Researcher: The target is an NADPH-dependent FMN reductase-like domain-containing protein from Erysipelotrichales, possibly just one domain of it.

Its sequence is: MMELVLNDTMYRYQPKHSQTLVDIRTMKLRGCLGCGACTEKKEYAGRCALQDDMQTLYPMIAKCERLVFICKLRYGCCSTKCKCILDRMAVLGQQEYIIRNKELMKRGWKTPLQEIAFFIPGEPSLKEKQVFQEWLQEVHGIIAGTRMSVTYLSKETAL

The starting minibinder, 63 residues long, is: QSLEEMAEETKKAAEEGDEDRAYKLLRNFLIAAFRAVFEGEGELAYRLPDEVHEAFEKKFGKN

Predicted complex (target, then binder):
Amino acid sequence: MMELVLNDTMYRYQPKHSQTLVDIRTMKLRGCLGCGACTEKKEYAGRCALQDDMQTLYPMIAKCERLVFICKLRYGCCSTKCKCILDRMAVLGQQEYIIRNKELMKRGWKTPLQEIAFFIPGEPSLKEKQVFQEWLQEVHGIIAGTRMSVTYLSKETAL
Amino acid sequence: QSLEEMAEETKKAAEEGDEDRAYKLLRNFLIAAFRAVFEGEGELAYRLPDEVHEAFEKKFGKN
């Protein structure tokens, strides 16, 4: 299983042999505009139109079976950069339908991706964990067919 | 209820120090903001969470 680990923290993660580790802290990552260019414009078919560091991530994300985000919770949500990446991965999804006003959503990825995992360093509060779990459950309902998991990392490894 | 109205309600609850209500509203707001990205409201869906988080940080202090 090929895994990609995207680290948006100072946590010193030691990658396993199956894992590629990328530091994303200094990457320039804009949020998804919801513009539809990736699906509607022929010159952008299958690619996001925004030109920033996300373009260097796409080839790696497209090949991995497990994607791991390392981020701190920000009042119950993942980090802004991790959120931007997650949203802009929509271009890699299968495109027969999208959730619009609770309509049927097409599910799955054009890539071998099977799992999205969050590794959370620090010690988030119980309230933050609860918000994040509920938020992630809603996200999972939208991108169903992908396993989603959370691991809270120990303090001694969060340098 | 618009995303802007949800953000204002959430910020107000945090500013008033009503922590339980603030976190309940935060959950609903973050879910709505996630969906708003794909409905063409991306700029608001990224800006408003920053404003809400700033209000939480000012009142509750992030660990």

Where is the site?

Modeller: The binder's second and third helices meet target helices carrying K83, C84, D87 and K127 to I142, plus target loops around C32 and Y75. Every structure and change in binding here is computed, not measured.

Researcher: Binder F38, in helix 2, rests on target D87, and F56, in helix 3, on target Y75. Do F38M and F56Y together weaken the hold?

Modeller: Yes, the predicted hold is greatly reduced, and the mutant has no reliable placement. A flexible methionine or an added hydroxyl may disturb the packing, but their effects can't be separated.

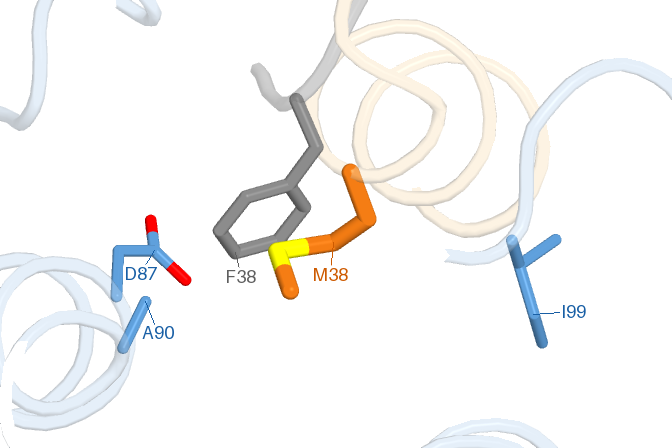
F38M laid onto the parent's pose near D87, A90 and I99, with the old side chain gray, the new one orange and target residues blue. Each close-up shows one of several predicted models, with close polar atoms joined by dashes; some don't hold up in repeat predictions, and the text doesn't count them.

Researcher: L30, in helix 2, touches target C77. Would L30H make a poorer binder?

Modeller: Yes, a far poorer one, by prediction. Histidine still touches C77, but binder H53 loses its hydrogen bond to the target's R74 backbone. The polar ring may fit badly in these surroundings.

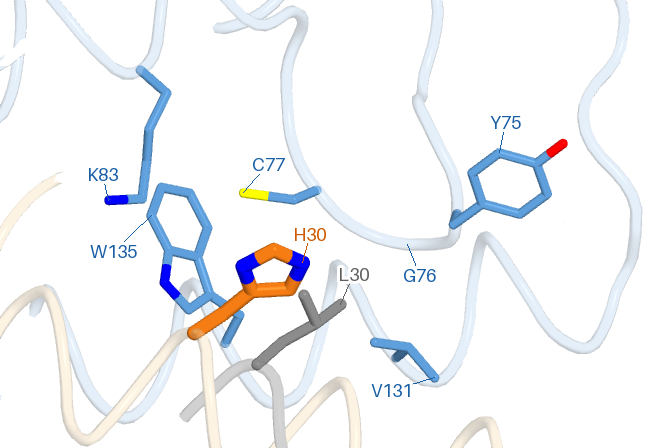
L30H with target Y75, C77, K83 and W135.

Researcher: E19, in helix 2, lies against target K127. Would I regret ordering E19F?

Modeller: Probably; predicted binding gets much worse, with no dependable pose. A bulky, uncharged ring plausibly suits the lysine less than a carboxylate does.

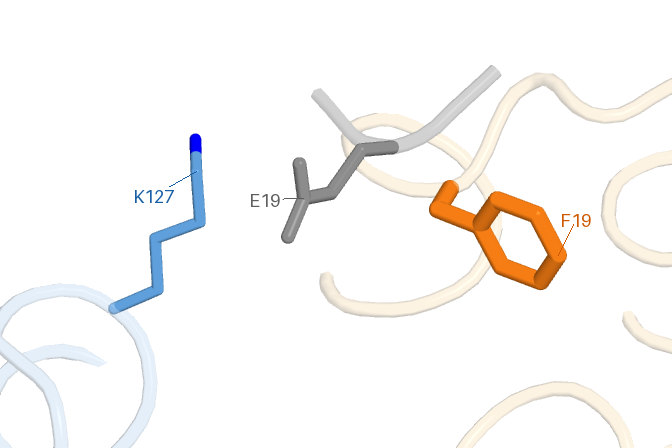
E19F laid onto the parent's pose beside target K127.

Researcher: I31, in helix 2, contacts target W135 and E138. Does I31S loosen the hold?

Modeller: Yes, sharply, in the prediction. Serine only grazes E138, and binder H53 loses its backbone bond to target R74. Serine is probably too small and polar to cover the tryptophan.

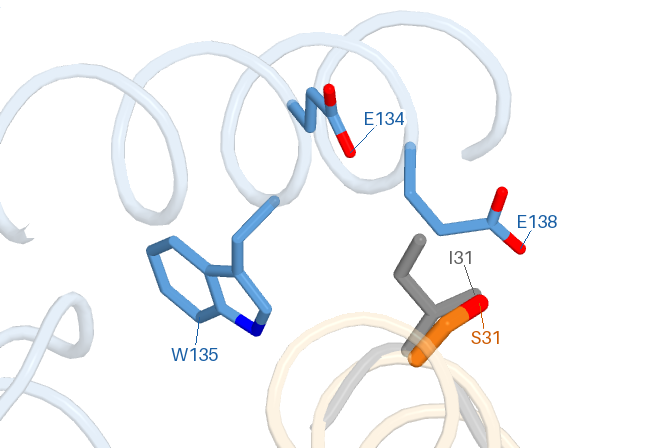
I31S with target E134, W135 and E138.

Researcher: Y23, in helix 2, touches target K127. Y46, in helix 3, sits against target G31, C32 and C84, hydrogen-bonding to D87 and the C32 backbone. Would Y23F with Y46R be a poorer binder?

Modeller: Yes, it is expected to be far poorer. F23 adds target Y75 and V131, but R46 keeps only its packing against G31 and C32. Losing the tyrosine's hydrogen bonds may matter, though neither mutation is isolated.

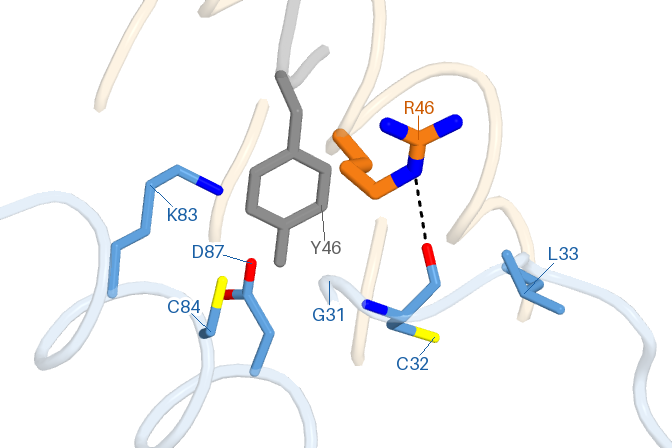
Y46R with target G31, C32, C84 and D87.

Researcher: Back at L30, beside target C77, is L30F an order I'd regret?

Modeller: Probably; computed binding falls steeply, and no trustworthy pose emerges. With histidine also failing here, this parent sequence may lack room for a ring.

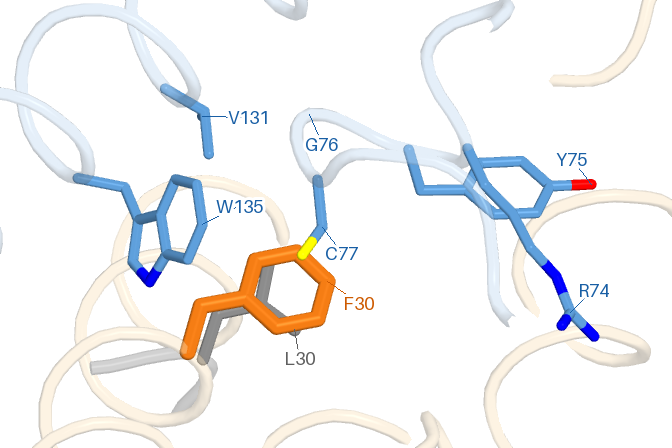
L30F with target Y75, C77, V131 and W135.

Researcher: Does Y46H alone, replacing the tyrosine bonded to target C32 and D87, reduce the hold?

Modeller: Yes, the predicted hold is reduced. Histidine keeps both bonds and adds packing against target K83 and D87, while binder V37 leaves target C32. The contacts don't clearly explain the drop.

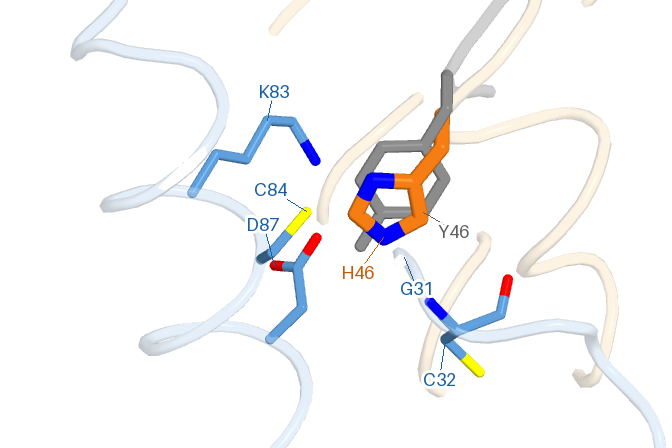
Y46H with target G31, C32, K83, C84 and D87.

Researcher: Suppose E19K were present, changing the glutamate beside target K127. Is the binder poorer?

Modeller: Yes, it is modelled as poorer. K19 still touches K127, putting like charges together. Since phenylalanine also loses, this position probably prefers an acid.

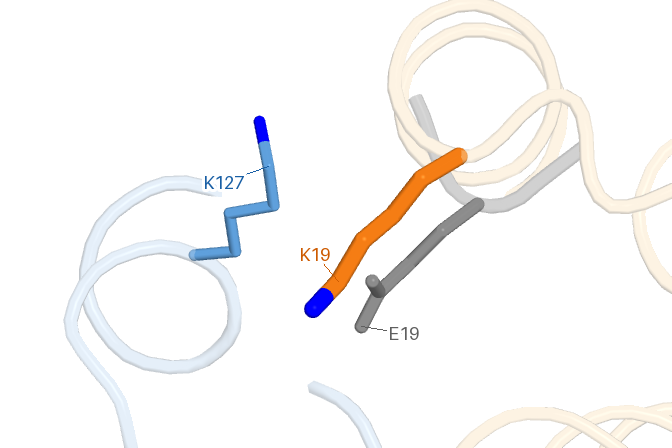
E19K beside target K127.

Researcher: Would I regret Y46Q, given the tyrosine's packing and its bonds to target C32 and D87?

Modeller: Probably; predicted binding gets worse. Glutamine retains both bonds but loses target C84. Like histidine, it suggests that the bonds alone aren't enough and tyrosine's size and shape matter.

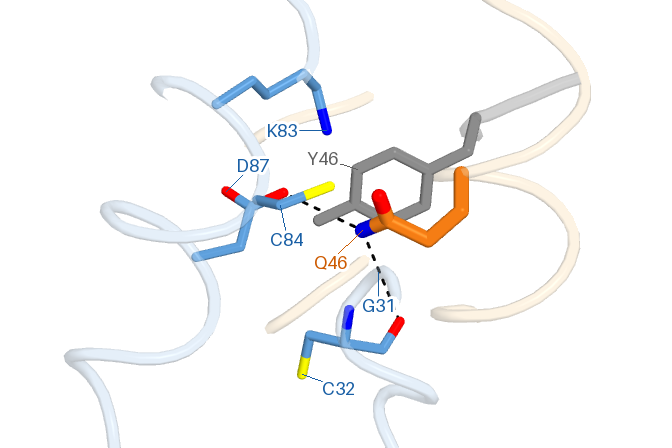
Y46Q with target G31, C32, C84 and D87.

Researcher: P49, in helix 3, has no lasting target contact. Does P49T weaken the hold?

Modeller: No, the predicted hold becomes firmer, and this mutant becomes the parent sequence. T49 makes no lasting contact either, but binder Y23 gains target Y75 and E128, and binder E43 reaches target L33. Binder D50 loses its salt bridge to target R74, and binder Y46 its packing on C32. Removing a proline may let the helix settle differently.

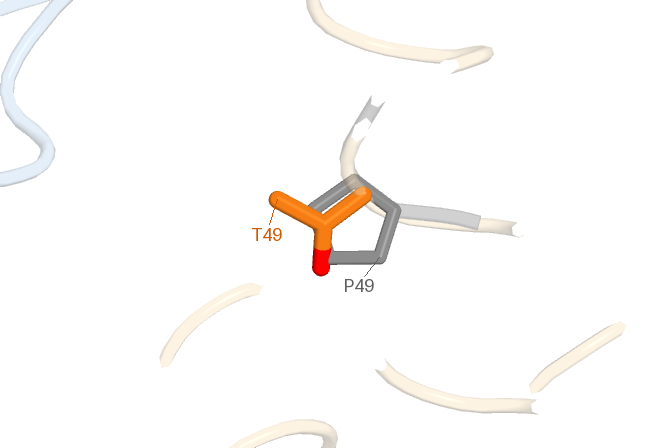
P49T, with no target residue close enough to draw.

Researcher: F38 now touches target D87 and A90. H53, in helix 3, contacts target R74 and C77 and bonds to the R74 backbone. Would F38L with H53L make a poorer binder?

Modeller: No, a better one by prediction, so both join the parent sequence. L38 meets target V91, Q94 and I142, while L53 gives up the hydrogen bond and lies against R74, Y75 and C77. Nonpolar packing may explain the gain, but neither mutation can take sole credit.

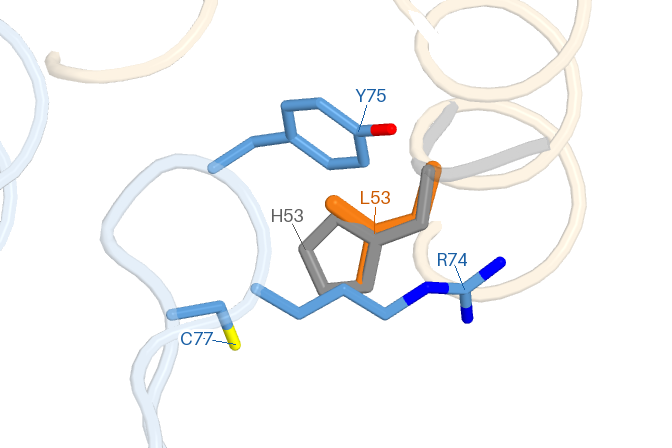
H53L with target R74, Y75 and C77.

Researcher: Q1, at the binder's start, has no steady partner, and K62, in its tail, forms a salt bridge with target E128. Would I regret Q1P with K62Q?

Modeller: Not really; predicted binding is about unchanged, and the parent sequence stays. Neither new residue holds a contact, so that bridge seems dispensable.

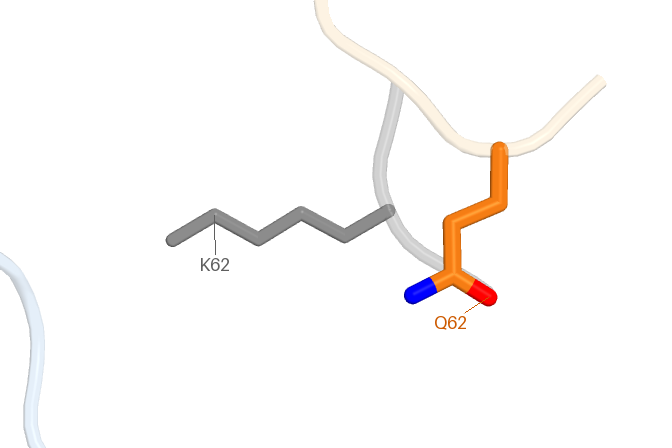
K62Q with the old binder laid onto the new pose and no target residue close enough to draw.

Researcher: E39, in helix 2, makes no persistent target contact. Does E39A reduce the hold?

Modeller: No, the computed hold is essentially unaffected, and the mutation isn't kept. Alanine finds no partner either, consistent with a position outside the interface.

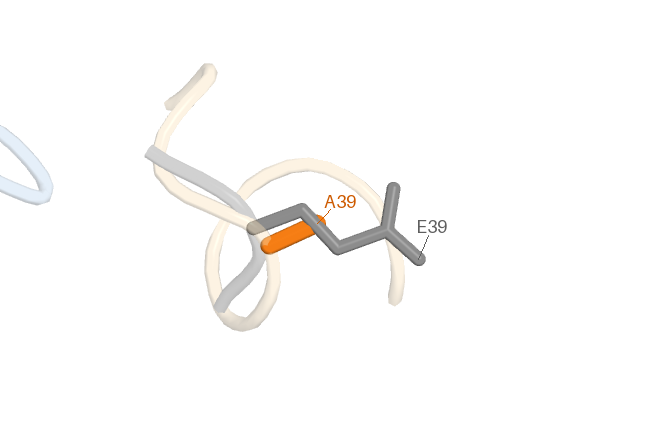
E39A, with no target residue close enough to draw.

Researcher: Suppose K62Q alone replaced the lysine paired with target E128. Is the binder poorer?

Modeller: No, it is predicted to be about as good, leaving the parent sequence unchanged. The bridge disappears with nothing in its place, so it probably contributes little.

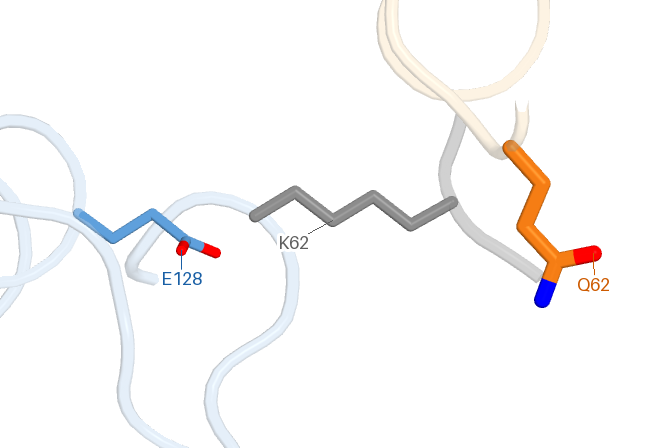
K62Q with target E128.

Researcher: L30 still touches target C77. Would I regret L30H in the current parent sequence?

Modeller: Not really; predicted binding is about the same, though leucine stays. Histidine now contacts target C77, K83 and W135. The same mutation was very costly earlier, so the intervening changes at binder positions 38, 49 and 53 apparently help accommodate it.

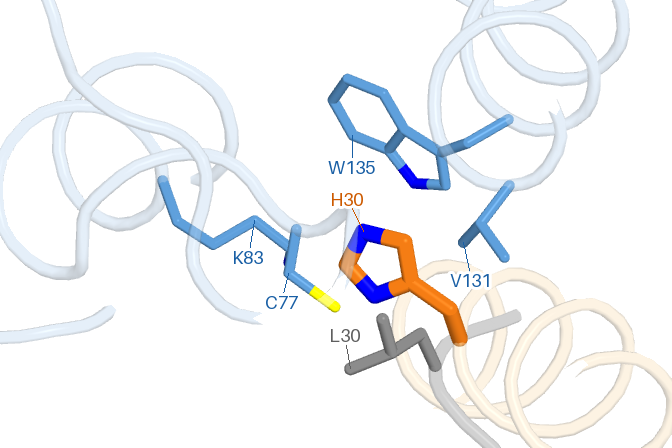
L30H with target C77, K83, V131 and W135.

Researcher: F34, in helix 2, contacts target A90, V139 and I142. In the tail, G61 brushes target Y75 and K62 pairs with target E128. Do F34Y, G61P and K62Q together loosen the hold?

Modeller: No, the modelled hold becomes firmer, and all three enter the parent sequence. Y34 lies against E138, V139 and I142, P61 still only brushes Y75, and Q62 now touches Y75 and hydrogen-bonds to E128. Binder G42 also gains a backbone hydrogen bond with target L33, though binder E57 loses its bond to Y75. Proline may steady the tail, and tyrosine may suit a partly polar patch. K62Q alone was neutral, but individual shares here are unknown.

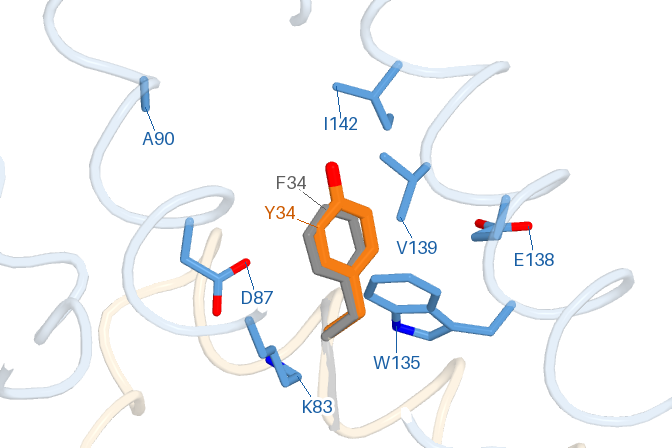
F34Y with target W135, E138, V139 and I142.

Researcher: E19 touches target K127, the backbone of tail residue F60 bonds to target Y75, and Q62 contacts Y75 and E128. Would E19D, F60W and Q62L make a poorer binder?

Modeller: No, it is expected to be about as good, and the parent sequence stands. D19 forms a salt bridge with K127, W60 keeps the backbone bond, and L62 retains Y75 but loses the E128 bond. The mutations may each be mild, or may offset one another.

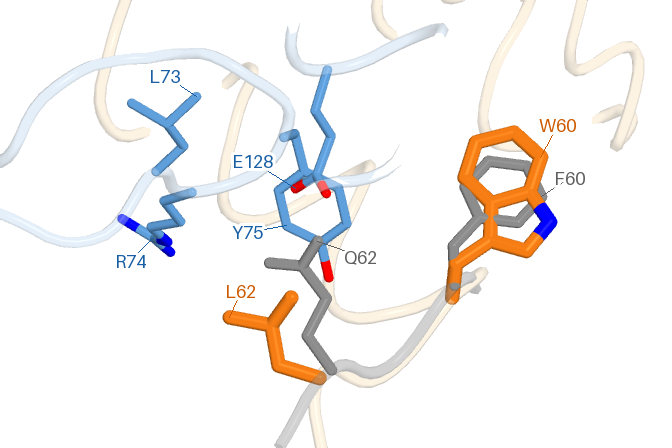
Q62L and F60W with target L73, R74, Y75 and E128.

Researcher: Which design is best overall?

Modeller: The one carrying F34Y, F38L, P49T, H53L, G61P and K62Q. It is predicted to bind far better than the start, with a confidently modelled interface.

Its sequence is: QSLEEMAEETKKAAEEGDEDRAYKLLRNFLIAAYRAVLEGEGELAYRLTDEVLEAFEKKFPQN

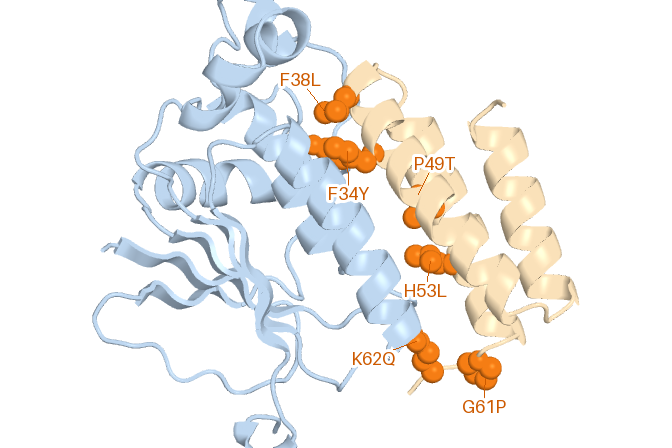
The final complex, with the target pale blue, the binder pale orange and side chains that differ from the start as orange spheres.

Researcher: What does this target want from a binder?

Modeller: The predictions favor a nonpolar core with polar partners around it. In binder helix 2, that means leucine at 30 against target C77, isoleucine at 31 near W135 and E138, and Y34 and L38 toward I142. In helix 3, they favor tyrosine at 46, bonded to target D87, and L53 beside Y75, which binder Y23, L26 and F56 also surround. Y34, L38 and L53 are supported only in combination with other mutations.

Around that core, the models favor an acid at binder 19 near target K127. They also retain salt bridges from binder D20, R27 and R35 to target K127, E134 and E138 respectively, though those positions go untested. Binder positions 1, 39 and 62 look tolerant.

The predictions argue against proline at binder 49, lysine or phenylalanine at 19, serine at 31 and substitutes for Y46. Rings at 30 are risky, with histidine tolerated only after changes elsewhere.